Biochemist: The target is an HK97 gp10 family phage protein from Cellulosilyticum: MSDITVIINGAVADEIDKMLEHKIERVGQFAENKAKENMQGHNRSGILRASISHDVNDLTTTVGTDVEYAVPFHEGHGSFSGVPFLRDAVYNHVSEIINILKG

The starting minibinder is: MTRSERFAEALREALAEGSEDPGEAALRSFLRGLRILAALRFEGNRPVLVLSDDPDDEPEEGKVIEVQ

Where do they meet?

Structural biologist: The binder's second strand pairs with target T61 and V63. Its helices cover target I4 to K23, and its third strand lies along target R87 to I98. Every structure and outcome here is computed, not measured.

Biochemist: What do the binder substitutions A16E and K63M do?

Structural biologist: Predicted affinity rises, making this candidate the reference. E16 packs against target I4, which alanine only grazed. M63 keeps lysine's contacts with target Y91 and V94, perhaps suiting that hydrophobic patch better without the charge.

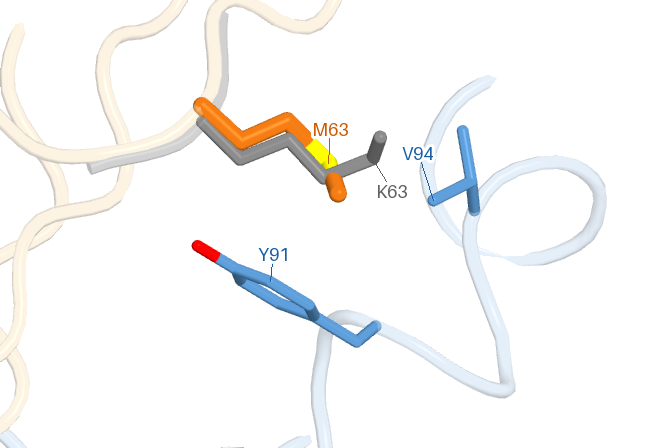
K63M beside target Y91 and V94, with the old side chain gray, the new orange and the target blue. These views use one predicted model apiece and draw its polar contacts as dashes; the text counts only contacts that most of the models share.

Biochemist: And L11P with F42V?

Structural biologist: Far worse, with no reliable pose. L11 packed against target V6, and F42 against target V71 and E75. Proline probably disrupts the first helix, while valine offers less reach.

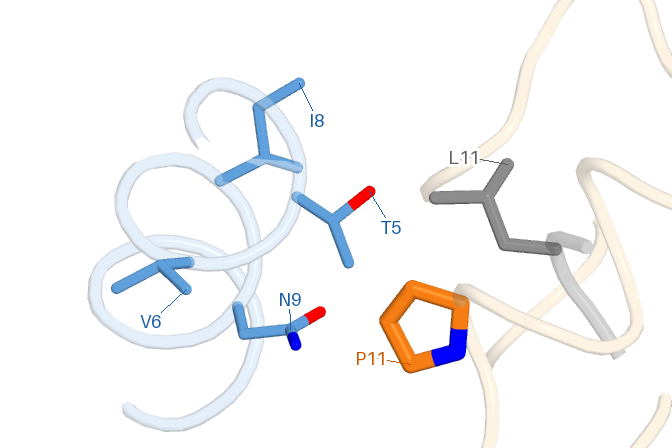
L11P near target V6 and I8.

Biochemist: R3F, S4P and L15T?

Structural biologist: This candidate ranks worse. F3 still touches target L20 but forfeits the salt bridge to target D17. P4 contacts target A13 instead of I8, and the smaller T15 loses target I4.

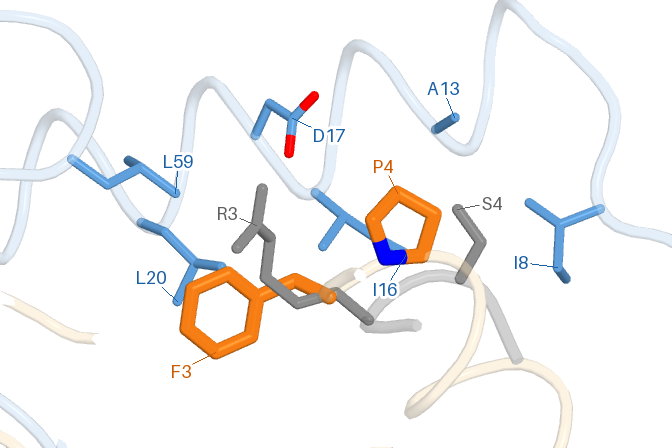
R3F and S4P near target I8, A13, D17 and L20.

Biochemist: How about L15P, R46Y and L49S?

Structural biologist: Predicted affinity falls sharply, and the pose is uncertain. Proline may distort the helix facing target I4, tyrosine removes a positive charge beside target D66, and serine seems too small and polar for target V63 and V90.

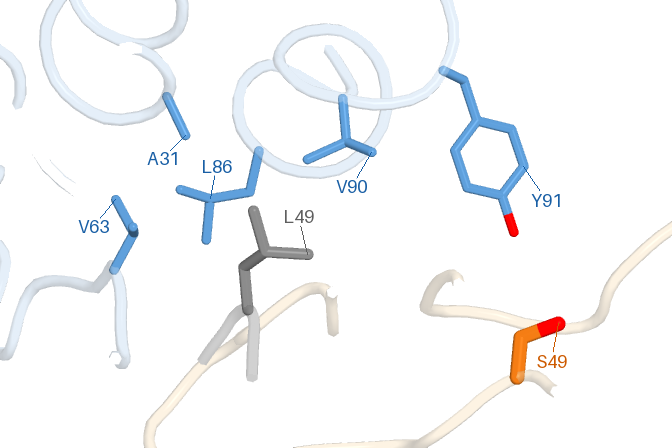
L49S, overlaid on the earlier pose, near target V63 and V90.

Biochemist: V48R, L49F and V50S?

Structural biologist: These rank better and are carried forward. R48 still packs on target T62, adding a salt bridge to target D66 and a hydrogen bond to the target's T65 backbone. F49 preserves the strand pairing and reaches target L86, R87, V90 and Y91. S50 hydrogen-bonds to target T62, where valine only packed. Each could contribute.

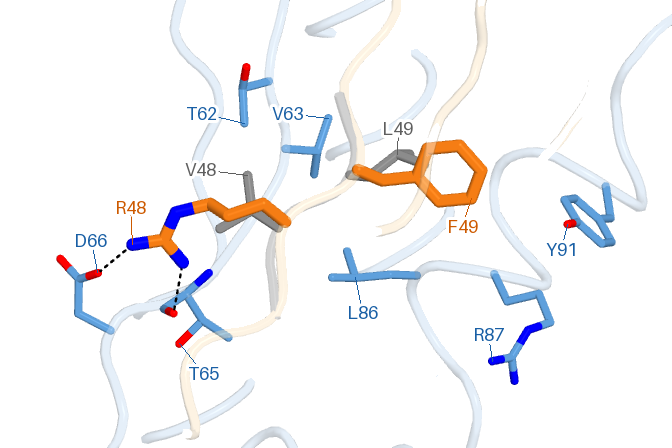
L49F and V48R among target T62, D66, L86 and Y91.

Biochemist: What happens with L11F, L27I and G44F?

Structural biologist: The candidate ranks far worse and has no dependable pose. F11 might crowd target V6. L27 and G44 only brushed target M19 and V71, but replacing a loop glycine could strain the turn.

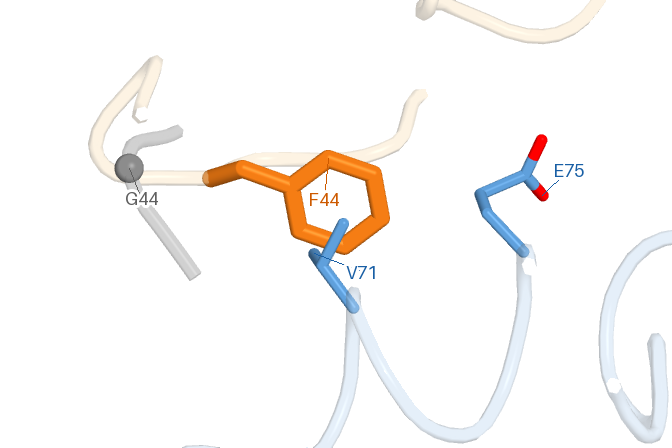
G44F, overlaid on the earlier pose, near target V71 and E75.

Biochemist: E16K, P47Y, S50N and L51N?

Structural biologist: Predicted affinity falls steeply, with no trustworthy pose. P47 nestled among target T65, A70, V71 and L86, where tyrosine may not fit. Asparagine seems a poor replacement for L51 against hydrophobic target V27 and V90. The other two substitutions put contacts with target I4 and T62 at risk.

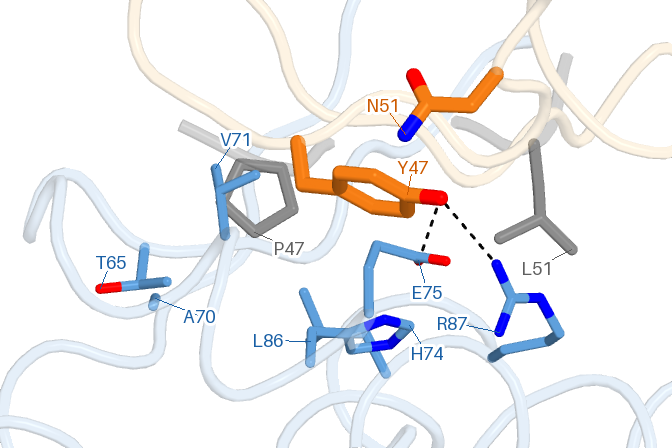
P47Y and L51N, with target T65, A70, V71 and L86.

Biochemist: L27Q with G62N?

Structural biologist: The pair ranks worse. Q27 gains packing on target M19, but N62 lacks glycine's backbone hydrogen bond to target Y91, and binder L40 loses target R87.

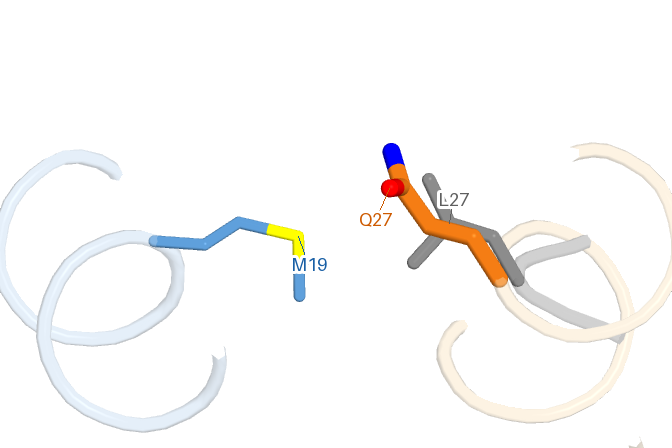
L27Q beside target M19.

Biochemist: L40W and L51R?

Structural biologist: Far worse, and the binder cannot be placed reliably. Tryptophan adds bulk where L40 met target R87, and arginine would bring a charge against target V27 and V90.

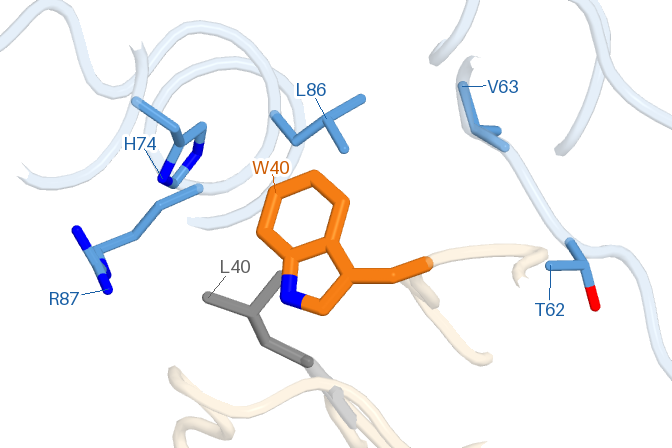
L40W, overlaid on the earlier pose, near target H74, L86 and R87.

Biochemist: S4G, E16D, S52L and Q68R?

Structural biologist: Predicted affinity falls a long way. G4 scarcely reaches target I8, while the shorter D16 and binder L15 both lose target I4, suggesting a looser first helix. L52 retains target T60, and R68 gains a backbone hydrogen bond to target K102.

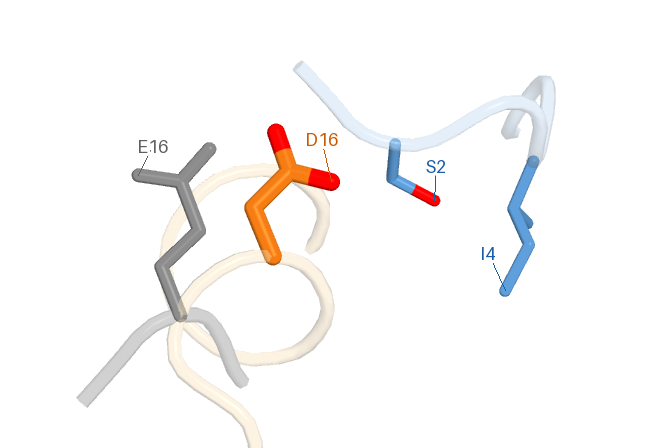
E16D near target S2 and I4.

Biochemist: F7V, L51M, S52Q and E61R?

Structural biologist: This set ranks far worse. V7 contacts target A13 in place of I8, which binder S4 and A8 also lose. R61 reverses the charge that paired with target R87. M51 and Q52 keep their predecessors' contacts, so they are less obvious suspects.

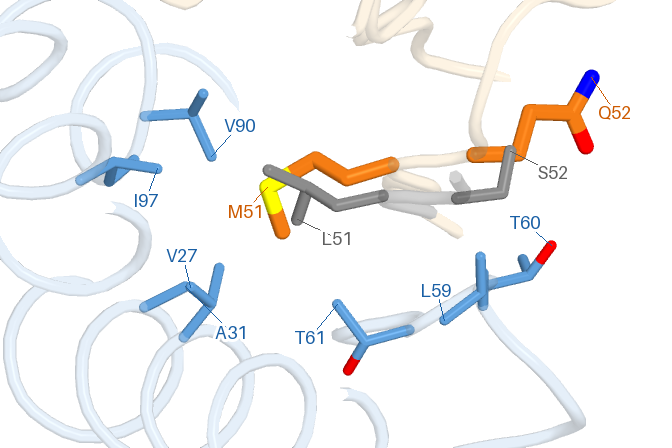
L51M and S52Q near target V27, T60, T61 and V90.

Biochemist: L27Q, L37Y, D53E and D56E?

Structural biologist: Predicted affinity rises, and this becomes the reference. Q27 again packs on target M19, so it is tolerated in this company. Positions 37 and 56 make no steady contact before or after, and E53 loses a backbone hydrogen bond to target L59. The contacts don't explain the gain.

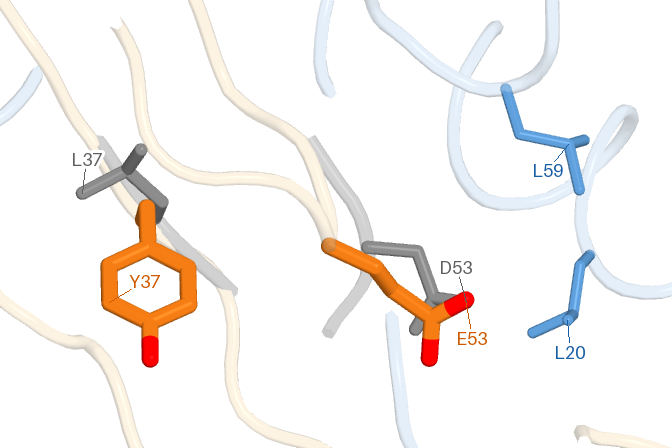
D53E and L37Y, with target L20 and L59.

Biochemist: I36E and L51D?

Structural biologist: They rank far worse, and the pose shifts. E36 forms a salt bridge with target K102, but D51 gives up the pairing with target T61 and the packing on target V27 and V90. That patch probably disfavors a charge.

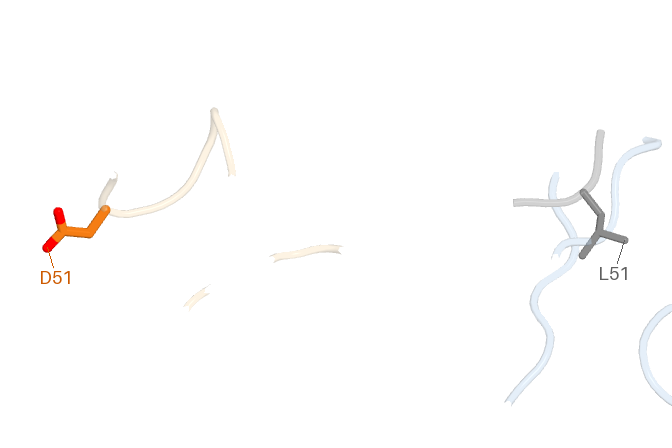
L51D, with the old binder overlaid on the new pose.

Biochemist: L31I and G62I?

Structural biologist: The candidate ranks better and replaces the reference. I31 keeps target M19 and K23 and adds K102, a possible source of the gain. I62, like the glycine in the preceding reference, only skims target Y91.

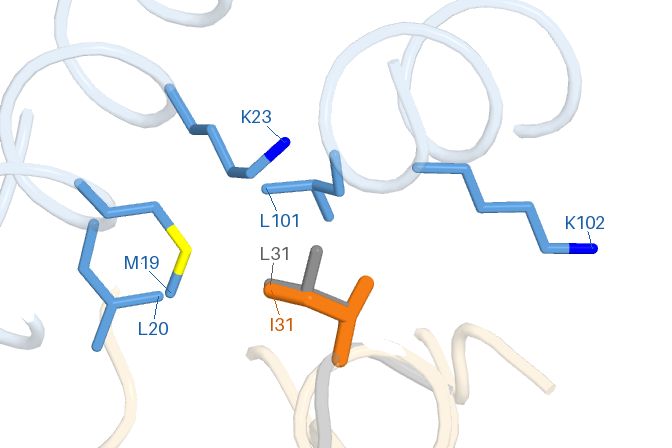
L31I among target M19, K23 and K102.

Biochemist: S50I, S52A and I65P?

Structural biologist: Predicted affinity falls markedly. I50 cannot make serine's hydrogen bond to target T62, although A52 still meets target T60. P65 largely loses target V94 and I98, and proline may also disturb the third strand.

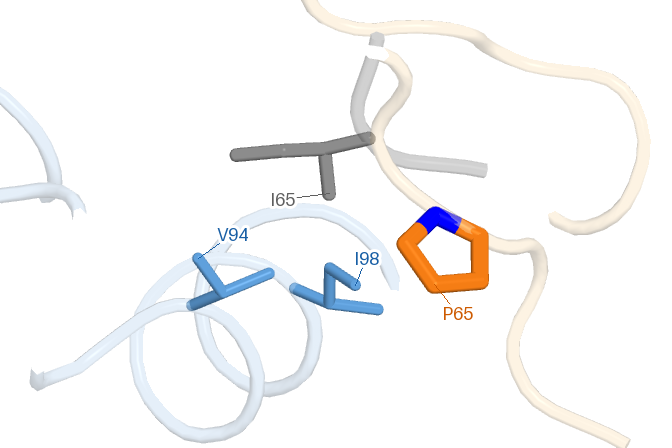
I65P near target V94 and I98, with the old binder overlaid on the new pose.

Biochemist: R3K with F7H?

Structural biologist: That ranks far worse. K3 keeps the salt bridge to target D17 but loses the packing on target L20 and L59. The more polar H7 trades target I8 for A13, and binder A8 and L11 lose target V6. Charge pairing alone seems insufficient here.

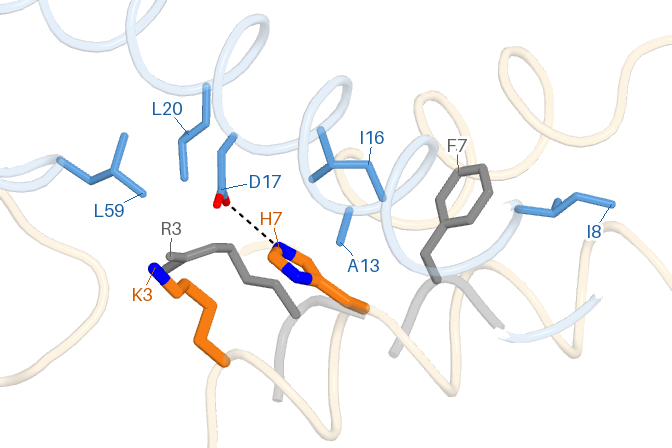
F7H and R3K near target I8, I16, D17 and L20.

Biochemist: N45F, R48G and F49V?

Structural biologist: Predicted affinity falls heavily, leaving no credible pose. N45 hydrogen-bonded to the target backbone at E68, A70 and V71, an arrangement phenylalanine may upset. Glycine removes the salt bridge to target D66, and valine probably cannot span target L86 to Y91.

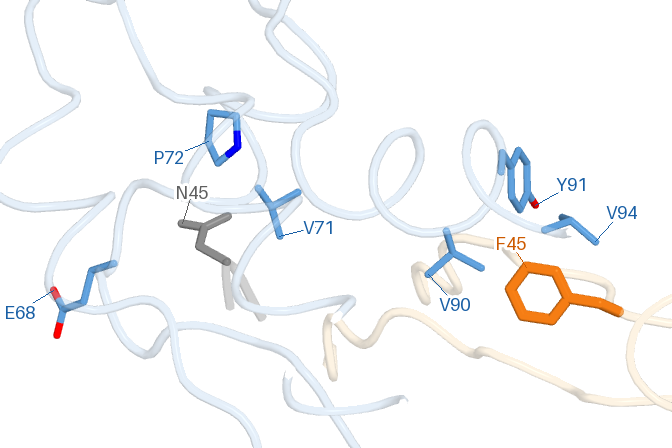
N45F, overlaid on the earlier pose, near target E68, V71 and P72.

Biochemist: L15W, L40Y, R41Q and E61Q?

Structural biologist: The ranking is far worse. Y40 adds hydrogen bonds to target H74 and E75, but W15 hardly touches target I4, and Q61 loses both the salt bridge to target R87 and the hydrogen bond to target Y91. Q41 loses only a marginal contact with target T62.

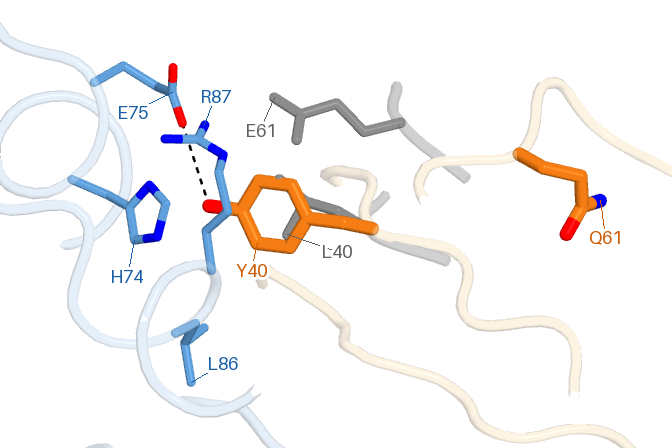
E61Q and L40Y near target H74, E75 and R87, with the old binder overlaid on the new pose.

Biochemist: Which design comes out best overall?

Structural biologist: The reference formed by adding L31I and G62I, which ranks far better than the start and has a confidently predicted interface: MTRSERFAEALREALEEGSEDPGEAAQRSFIRGLRIYAALRFEGNRPRFSLSEDPEDEPEEIMVIEVQ

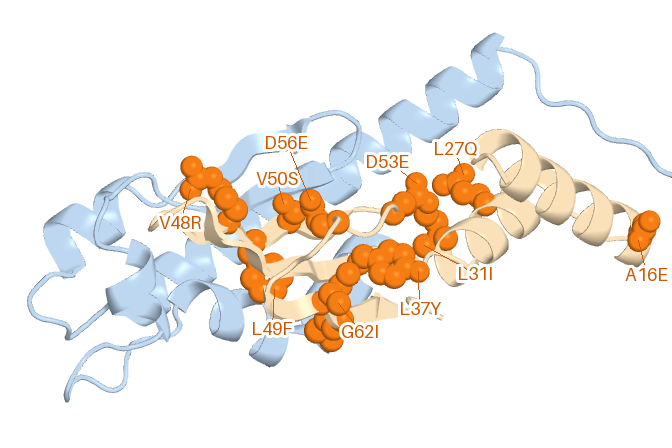
The final complex, with the target pale blue, the binder pale orange and the substituted side chains as orange spheres.

Biochemist: So what does this target want from a binder?

Structural biologist: Substitutions came in groups, so individual preferences are inferences. The predictions favor a paired second strand with P47 against target A70 and V71, arginine at 48 for target D66, an aromatic at 49 for target L86 to Y91, serine at 50 for target T62, and leucine at 51 for target V27 and V90. N45 ties the preceding loop to the target backbone.

On the first helix, they favor R3 beside target D17 and L20, with hydrophobic F7, L11 and L15 covering target I4 to I16. On the third strand, they favor an acid at 61 for target R87 and nonpolar side chains at 63 and 65 for target Y91, V94 and I98.

They disfavor new prolines in helices or strands, polar or charged residues at 51, small ones at 49, and gaining peripheral polar contacts at the expense of hydrophobic packing.